Engineer: The target is a GrpB family protein from the Terrabacteria group, possibly a single domain of it. Its sequence is: MAPQPAEDVVIVPYDAIWAGIFRFERRRIREALLPWVQEIEHIGSTSVAGLAAKPIIDILVGLRRLEDARECIPRMEALGYEYVPESKLHRPLEGRQFFRRVDEKGLRSHHVHIVAVTSEFWEREILFRDYLRWHPHVARQYEQLKRDLAVRFRTDRDAYTDGKSAFIRTVQDMAREERDKKKPR

The starting design is a 67-residue minibinder: SLEDLSEEELKEYNRRKLQEDYAFFQKNLVRFTTYIKENGGAPDHIKLFVKIIQKQLKKIEEKLAAL

Folding the sequences together gives this model.
């Protein structure tokens, strides 16, 4: 059994089917999480048209009240998702729940993040996605950075993850600044 | 919650968050500048990324000074 490269196996060109896959799964999740779900958003790199990415559909589920999140766990498990508690991760979840699903080949196909719609995580993920959608040059810079990180820090997960996070935080800061300049108080 | 903090407690909370952010960007700055030195250069987009990190560090320094 050949060892799998740590970071670079799966970056592929943008595929327009990703939006359809999200819409199909959104319907399933919305139905399963009634009456708690308020909004469901496609996030991450697959939500940005033209951006090469791992073909993992990142889904952000917004609840009206975070206290209902524990009720969602068995509902998401019934859809075939694995609940991943913070104790199994090397990074904090910052108050969100995390779920993942694999396809028939055992490859990760969907990530679901459940938060309150009022959370900082909700805001920053939407800001990042929208900024990349409206600034294609920045999206191309992000794609190029991810490719370089995957090559140069192939065996250093912390360096790979930290480099992406530094770019993401900078873009989120720029997105907040742009939003604040356009909105009166 | 942040709403329950006194003025002094909120200032200290904000200082800690800024210091954590500084440490994060500083770690990344060191990592990428070390990479560039060891490899005798880097592509333009990596050099641009280093400048972006430096700008973030300067912003954080200004915010800390303003507390």
């Amino acid at each position: 059994m050949a060892p799998q490269p740590a970071e670079d196996v799966v970056i592929v060109p943008y595929d327009a089917i990703w939006a359809g896959i999200f819409r199909f799964e959104r319907r399933r999740i919305r139905e399963a999480l009634l009456p708690w779900v308020q909004e469901i958003e496609h996030i991450g790199s697959t939500s940005v048209a033209g951006l090469a990415a791992k073909p993992i559909i990142d889904i952000l589920v917004g609840l009206r009240r975070l206290e209902d999140a524990r009720e969602c766990i068995p509902r998401m498990e019934a859809l075939g998702y694995e609940y991943v508690p913070e104790s199994k991760l090397h990074r904090p979840l910052e108050g969100r729940q995390f779920f993942r699903r694999v396809d028939e080949k055992g490859l990760r196909s969907h990530h679901v993040h459940i938060v309150a719609v009022t959370s900082e995580f909700w805001e920053r993920e939407i800001l990042f996605r929208d900024y990349l959608r409206w600034h294609p040059h920045v999206a191309r810079q992000y794609e190029q950075l991810k490719r370089d990180l995957a090559v140069r820090f192939r065996t250093d997960r912390d360096a790979y993850t930290d480099g992406k996070s530094a770019f993401i935080r900078t873009v989120q800061d720029m997105a907040r600044e742009e939003r604040d300049k356009k909105k009166p108080r | 919650s942040l709403e329950d903090l006194s003025e002094e407690e909120l200032k200290e909370y904000n200082r800690r968050k800024l210091q954590e952010d500084y440490a994060f960007f500083q770690k990344n700055l060191v990592r990428f500048t070390t990479y560039i030195k060891e490899n005798g250069g880097a592509p333009d987009h990596i050099k641009l990324f280093v400048k972006i990190i430096q700008k973030q560090l300067k912003k954080i320094e200004e915010k800390l000074a303003a507390l």

Where does it sit on the target?

Analyst: Every structure and outcome here comes from prediction, and none has been measured. Two binder helices lie against a mostly helical site. The target offers a nonpolar patch, including Leu145, Leu149, Phe153, Ala166 and Phe167, bordered by charged residues such as Asp148, Arg152, Asp162 and Arg169.

Engineer: The first step is Asp21→Ile, in the binder's first helix. What happens?

Analyst: It is predicted to be strongly deleterious. Asp21 forms a salt bridge with target Arg169, which uncharged isoleucine cannot do. Losing that pairing may be why the variant has no reliable placement on the target.

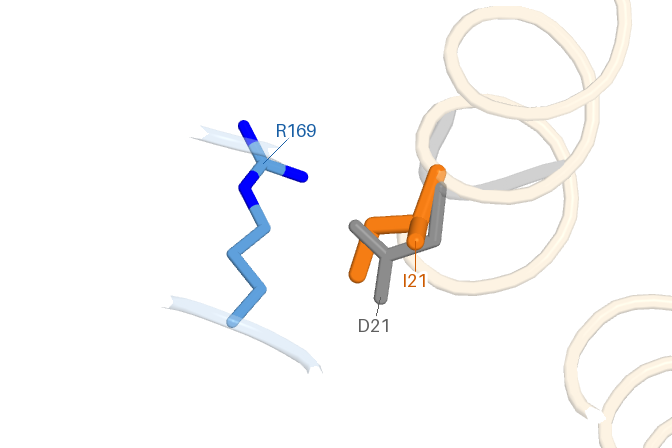
Asp21→Ile overlaid on the earlier pose, with the old side chain in gray, the new one in orange and target Arg169 in blue. The close-ups each come from a single predicted structure, whose polar contacts are dashed; the discussion ignores those that don't recur across predictions.

Engineer: What about Arg31→Met, Tyr35→Arg, Pro43→Trp and Phe49→Leu together, spanning both helices and the loop between them?

Analyst: That scores below the starting design. The binder shifts to a different surface, where Met31 touches target Ile17 and Gly20, Arg35 pairs with target Asp15, and Leu49 meets target Ile21 and Phe24. Trp43 finds no lasting partner. Arg31's salt bridge to target Asp162 is gone, but no single mutation can be blamed.

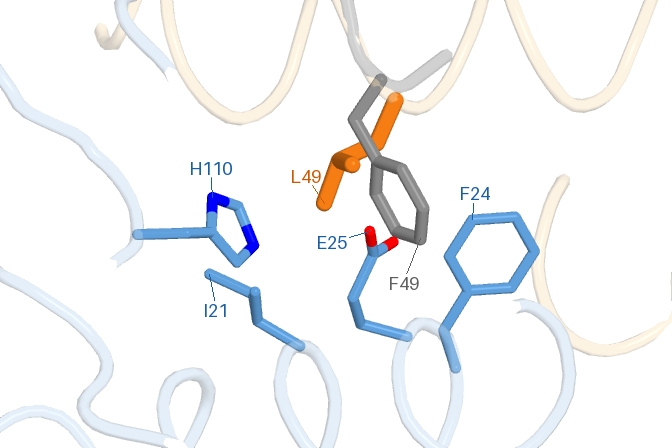
Phe49→Leu near target Ile21, Phe24, Glu25 and His110, with the old binder overlaid on the new pose.

Engineer: And Phe25→Val, in the first helix?

Analyst: The modelled interaction gets much weaker, and the pose becomes uncertain. Phe25 rests against target Ala166 and Arg169. Valine probably cannot reach as far, and its branched shape is less suited to a helix.

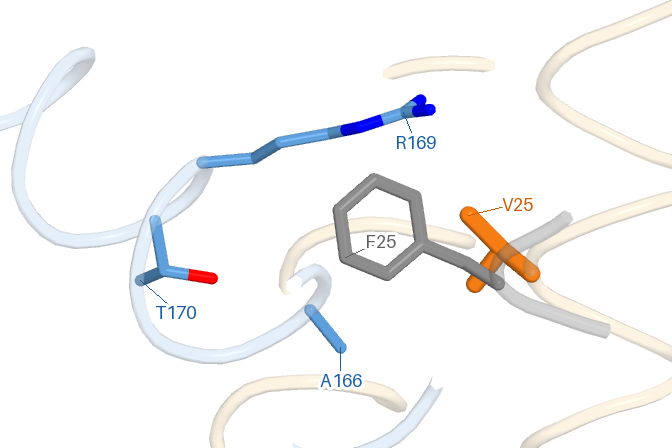
Phe25→Val overlaid on the earlier pose, beside target Ala166, Arg169 and Thr170.

Engineer: How does Phe24→Ala fare, one position earlier?

Analyst: It is predicted to destabilize the complex severely. The binder's Phe24 ring covers target Asp162, Ser165, Ala166 and Arg169. A methyl group would leave most of that surface bare, which may explain why no convincing pose emerges.

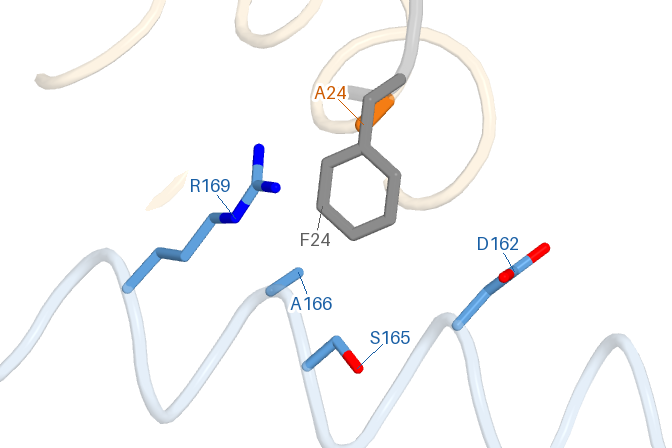
Phe24→Ala with target Asp162, Ser165, Ala166 and Arg169.

Engineer: What does Gln56→Arg do in the second helix?

Analyst: It scores below the starting design. Gln56 lies against target Thr170, whereas arginine makes a salt bridge with target Asp173 instead. An exposed charge pair competes with water, so it may not repay the lost packing.

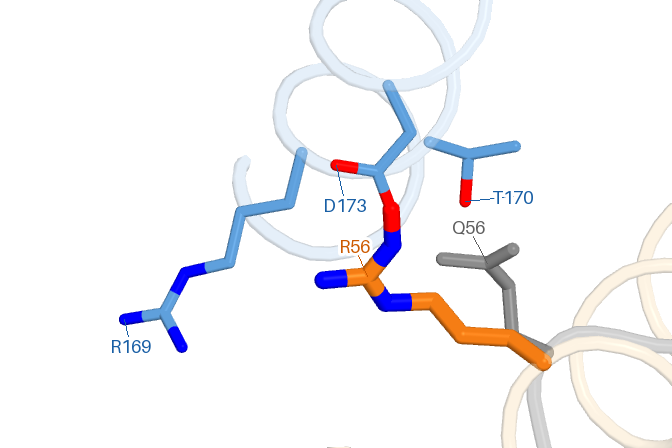
Gln56→Arg with target Arg169, Thr170 and Asp173.

Engineer: How about combining Phe24→Tyr, Phe25→Asp, Arg31→Tyr and His45→Leu?

Analyst: By the model, that variant is far less likely to bind, and its position is unresolved. It alters both rings that lie on target Ala166, removes the charge that pairs with target Asp162, and gives up His45's hydrogen bond to target Asp148. Any of these could contribute.

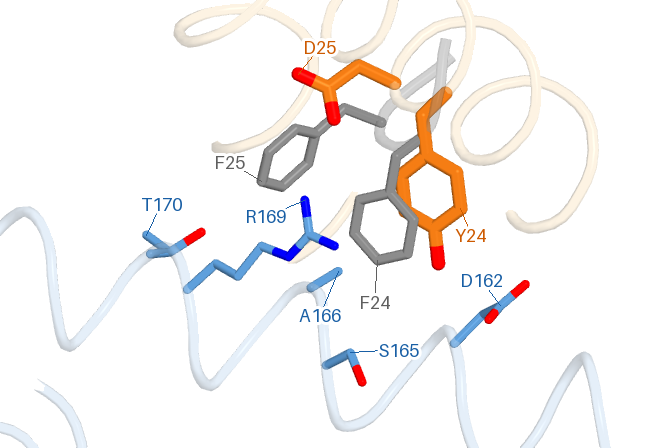
Phe24→Tyr and Phe25→Asp overlaid on the earlier pose, near target Asp162, Ser165, Ala166, Arg169 and Thr170.

Engineer: What comes of Phe25→Trp?

Analyst: It scores far below the starting design, with no dependable pose. Tryptophan is aromatic too, but may be too bulky beside target Ala166 and Arg169. Taken with valine, it suggests that shape matters here as well as hydrophobicity.

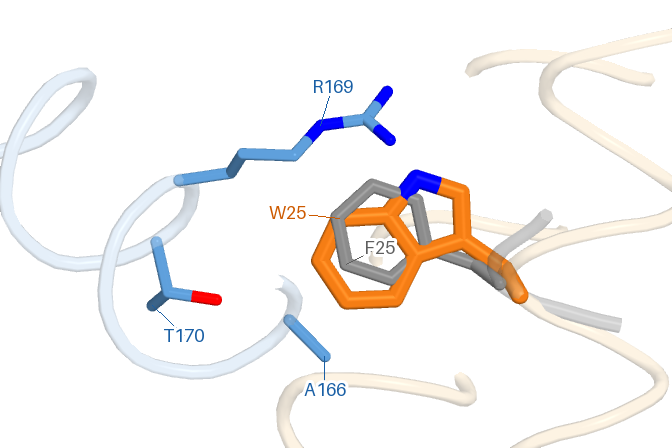
Phe25→Trp with target Ala166, Arg169 and Thr170.

Engineer: And Pro43→Gln, in the binder's loop?

Analyst: That is predicted to be highly deleterious, and the binder cannot be placed with confidence. Pro43 only grazes target Asp148 and Arg152, so contacts don't explain the loss. Proline restricts the backbone and may help set the turn between the helices.

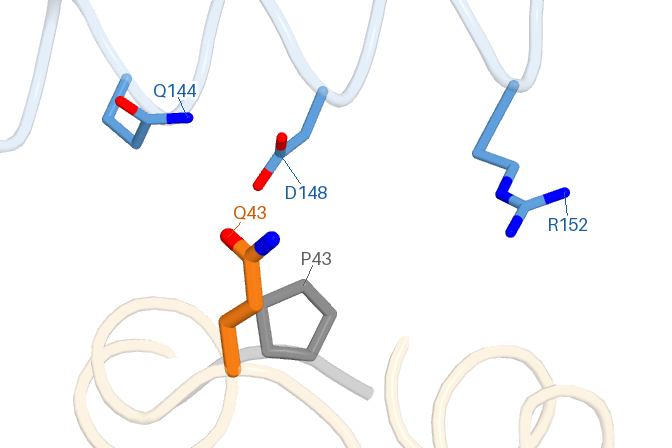
Pro43→Gln with target Gln144, Asp148 and Arg152.

Engineer: What about Pro43→Tyr?

Analyst: The modelled interaction gets weaker, though less drastically than with glutamine. The pose is again uncertain, so there are no new contacts to interpret. Both results fit a structural role for proline, and the starting design remains the best design so far.

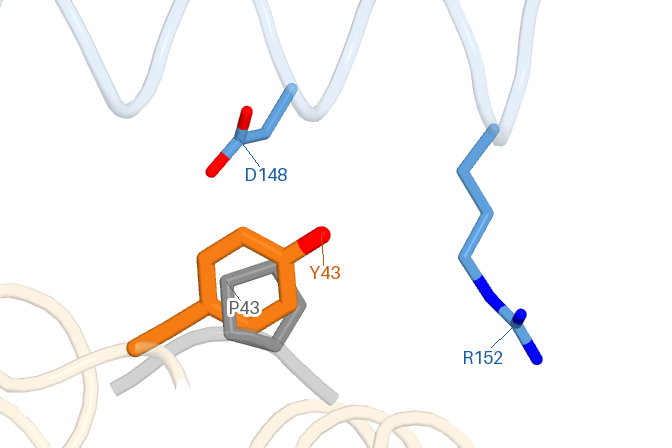
Pro43→Tyr with target Asp148 and Arg152.

Engineer: How does Tyr35→Trp do, late in the first helix?

Analyst: It is predicted to be beneficial and is carried forward. Tyrosine leans on target Arg152, while tryptophan also reaches target Asp148, plausibly because its ring system is broader. Elsewhere, binder Glu38 gains a salt bridge with Arg152 and binder Asn28 meets target Ala166, although binder Phe32 loses touch with target Phe153.

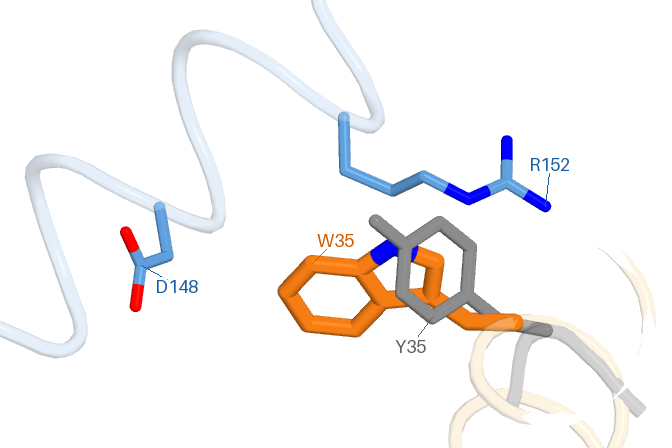
Tyr35→Trp with target Asp148 and Arg152.

Engineer: On that background, what does Phe25→Tyr do?

Analyst: It is predicted to destabilize the complex. The ring stays on target Ala166 but loses target Arg169, perhaps shifting to accommodate the hydroxyl. Phenylalanine stays.

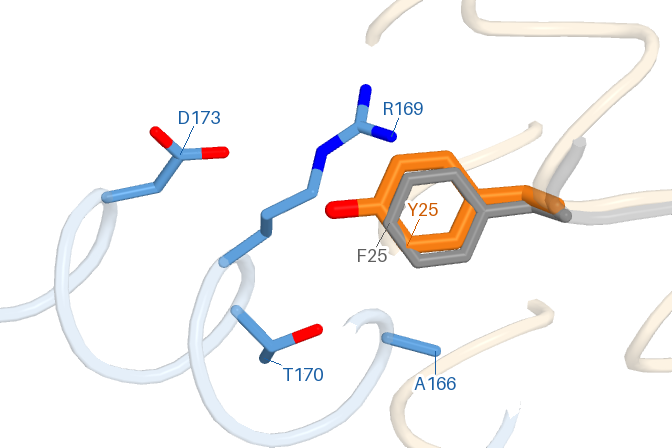
Phe25→Tyr with target Ala166, Arg169, Thr170 and Asp173.

Engineer: And Asn39→Asp, in the loop?

Analyst: The modelled interaction gets stronger, making this the best design so far. Neither residue holds a steady contact with the target, and binder Phe32 and Ile46 lose their respective contacts with target Gly163 and Asp148. The contacts therefore don't account for the gain. Longer-range attraction to target Arg152 is one possibility.

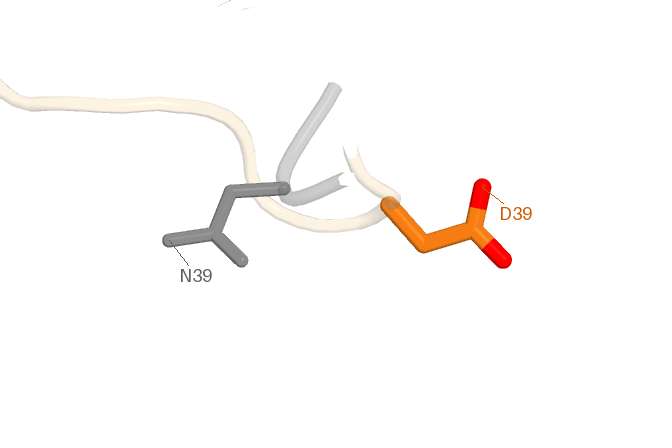
Asn39→Asp, with no target residue near enough to be drawn.

Engineer: What if Trp35→Tyr restores the original residue while Asp39 stays?

Analyst: That scores below the best design so far. Trp35 by now spans target Asp148, Arg152 and Phe153, and tyrosine keeps only Arg152. The Phe32 and Ile46 contacts return but apparently don't compensate, so tryptophan is retained.

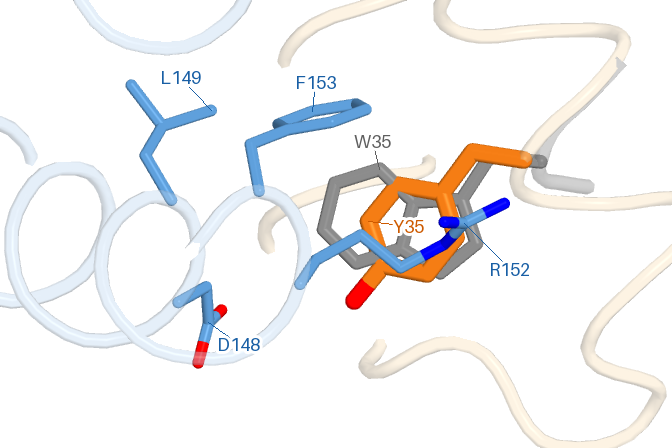
Trp35→Tyr with target Asp148, Leu149, Arg152 and Phe153.

Engineer: What is the effect of Leu48→Glu, in the second helix?

Analyst: It is predicted to be neutral and is not adopted. Neither side chain engages the target consistently, which probably explains why exchanging a hydrophobic group for a charge matters so little.

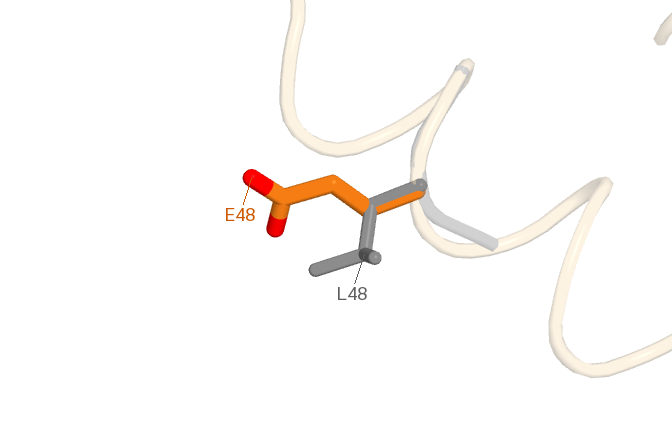
Leu48→Glu, with no target residue close enough to show.

Engineer: And His45→Asn, Leu48→Glu, Phe49→Leu and Ile52→Met together, all in that helix?

Analyst: The set is predicted to stabilize the complex, and all four join Trp35 and Asp39. Asn45 rests on target Leu145, giving up histidine's contact with target Gln144 and hydrogen bond to Asp148. Leu49 keeps phenylalanine's partners, target Leu145, Ala166 and Phe167. The longer, flexible Met52 adds Phe167 to the existing contact with target Thr170, while Glu48 just brushes target Gln141.

Binder Phe32 also regains target Gly163, and binder Ile53 reaches Ala166. The helix may fit the nonpolar patch more closely, but the credit belongs to the group.

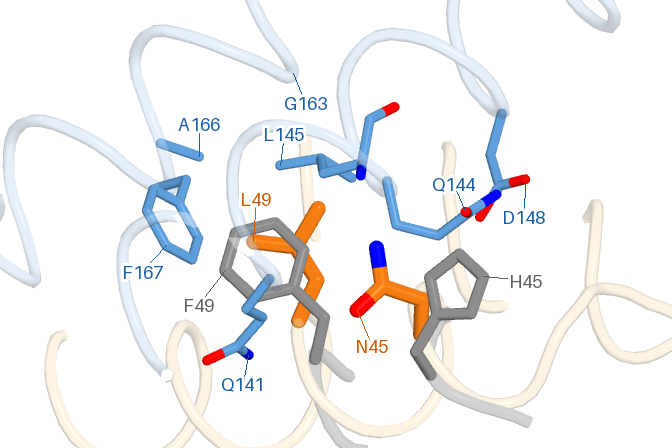
Phe49→Leu and His45→Asn with target residues including Gln144, Leu145, Asp148, Ala166 and Phe167.

Engineer: What happens with Asn28→Asp, in the first helix?

Analyst: The model makes it much less likely to bind. Asn28 lies against target Asp162. Aspartate instead contacts target Ala166 and hydrogen-bonds to its backbone. Meanwhile binder Phe24 loses Asp162, binder Lys27 loses its salt bridge to that residue, and binder Arg31 leaves target Phe153. Repulsion between the two aspartates probably unsettles the whole neighborhood.

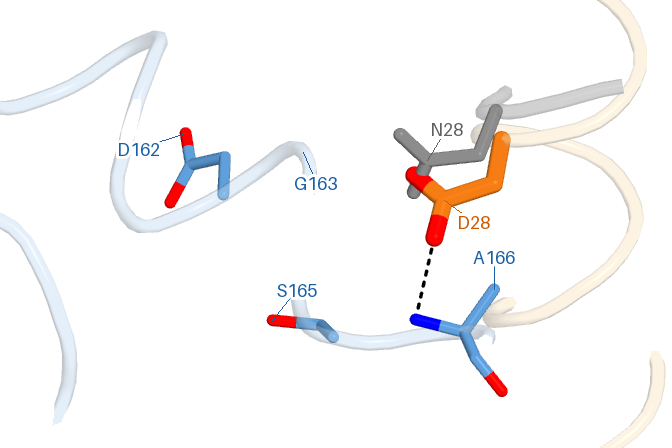
Asn28→Asp with target Asp162, Gly163, Ser165 and Ala166.

Engineer: How does Trp35→Phe compare?

Analyst: It scores about level with the best design so far, so Trp35 stays. Phenylalanine keeps target Arg152 and Phe153 but not Asp148. The binder's loop gathers around Arg152, with Asp39 taking over Glu38's salt bridge, the Gly41 backbone forming a hydrogen bond and Pro43 making contact. Those gains may offset the smaller ring and binder Arg31's lost contact with Phe153.

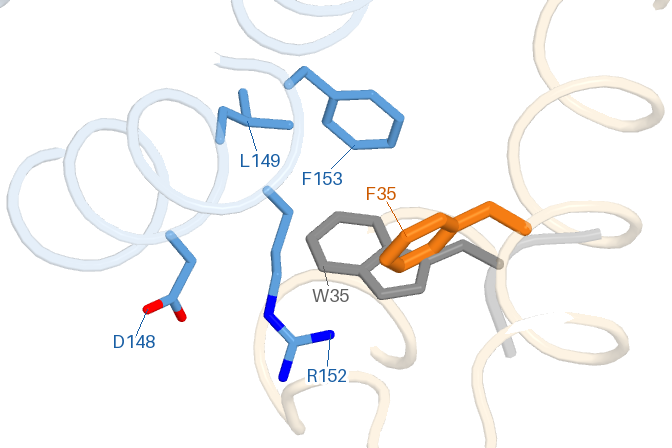
Trp35→Phe with target Asp148, Leu149, Arg152 and Phe153.

Engineer: And the binder's Phe24→Tyr on its own?

Analyst: It is predicted to be deleterious. Tyrosine still lies on target Ser165, Ala166 and Arg169, and forms hydrogen bonds to the backbone of Asp162 and Ala166, but no longer packs against Asp162. The new bonds may not cover the cost of taking a hydroxyl out of water.

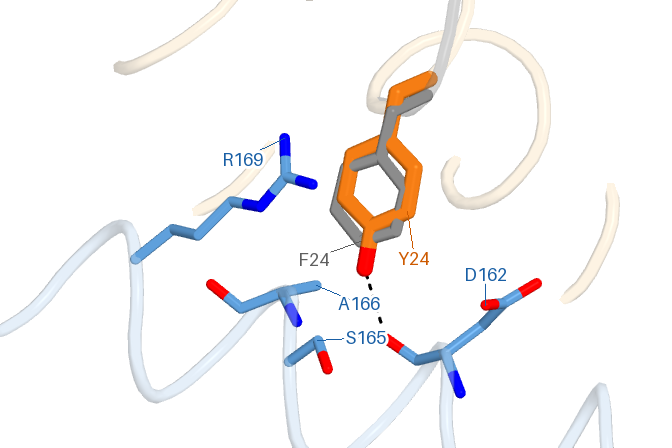
Phe24→Tyr with target Asp162, Ser165, Ala166 and Arg169.

Engineer: Which design comes out best overall?

Analyst: The one carrying Tyr35→Trp, Asn39→Asp, His45→Asn, Leu48→Glu, Phe49→Leu and Ile52→Met. It scores far above the start, and its interface is predicted with confidence. Its sequence is: SLEDLSEEELKEYNRRKLQEDYAFFQKNLVRFTTWIKEDGGAPDNIKELVKMIQKQLKKIEEKLAAL

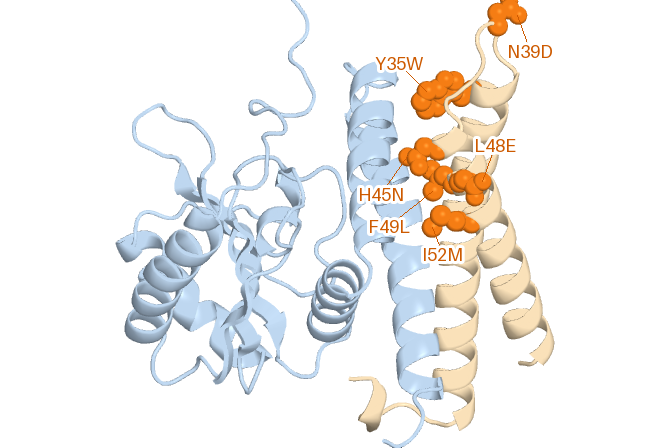
The final complex, with the target in pale blue, the binder in pale orange and side chains that differ from the start as orange spheres.

Engineer: So what does this target want from a binder?

Analyst: The predictions favor a nonpolar center with complementary charges around it. On the first helix, they favor phenylalanine at binder positions 24 and 25, over target Ala166 and Arg169. Position 35 does best with tryptophan or phenylalanine against target Arg152 and Phe153, near where binder Phe32 meets target Leu149. On the second helix, Asn45, Leu49 and Met52 cover target Leu145, Phe167 and Thr170, though they are supported only as a set that also includes Glu48.

At the rim, the favored design pairs binder Asp21 with target Arg169, Lys27 and Arg31 with target Asp162, Glu38 with target Arg152, Lys17 with target Glu120, and Lys59 with target Asp173 and Glu177. Of these, only Asp21 is probed by a single mutation. The predictions also prefer Asp39 and Pro43 in the loop, and neutral amides at positions 28 and 56.

They argue against shrinking or adding a hydroxyl to binder Phe24 or Phe25, enlarging Phe25, removing Asp21's charge, replacing the loop proline, or putting an acid beside target Asp162. A new hydrogen bond or salt bridge is not enough to improve the modelled interaction when it costs existing packing, as the mutations at binder positions 24, 28 and 56 suggest.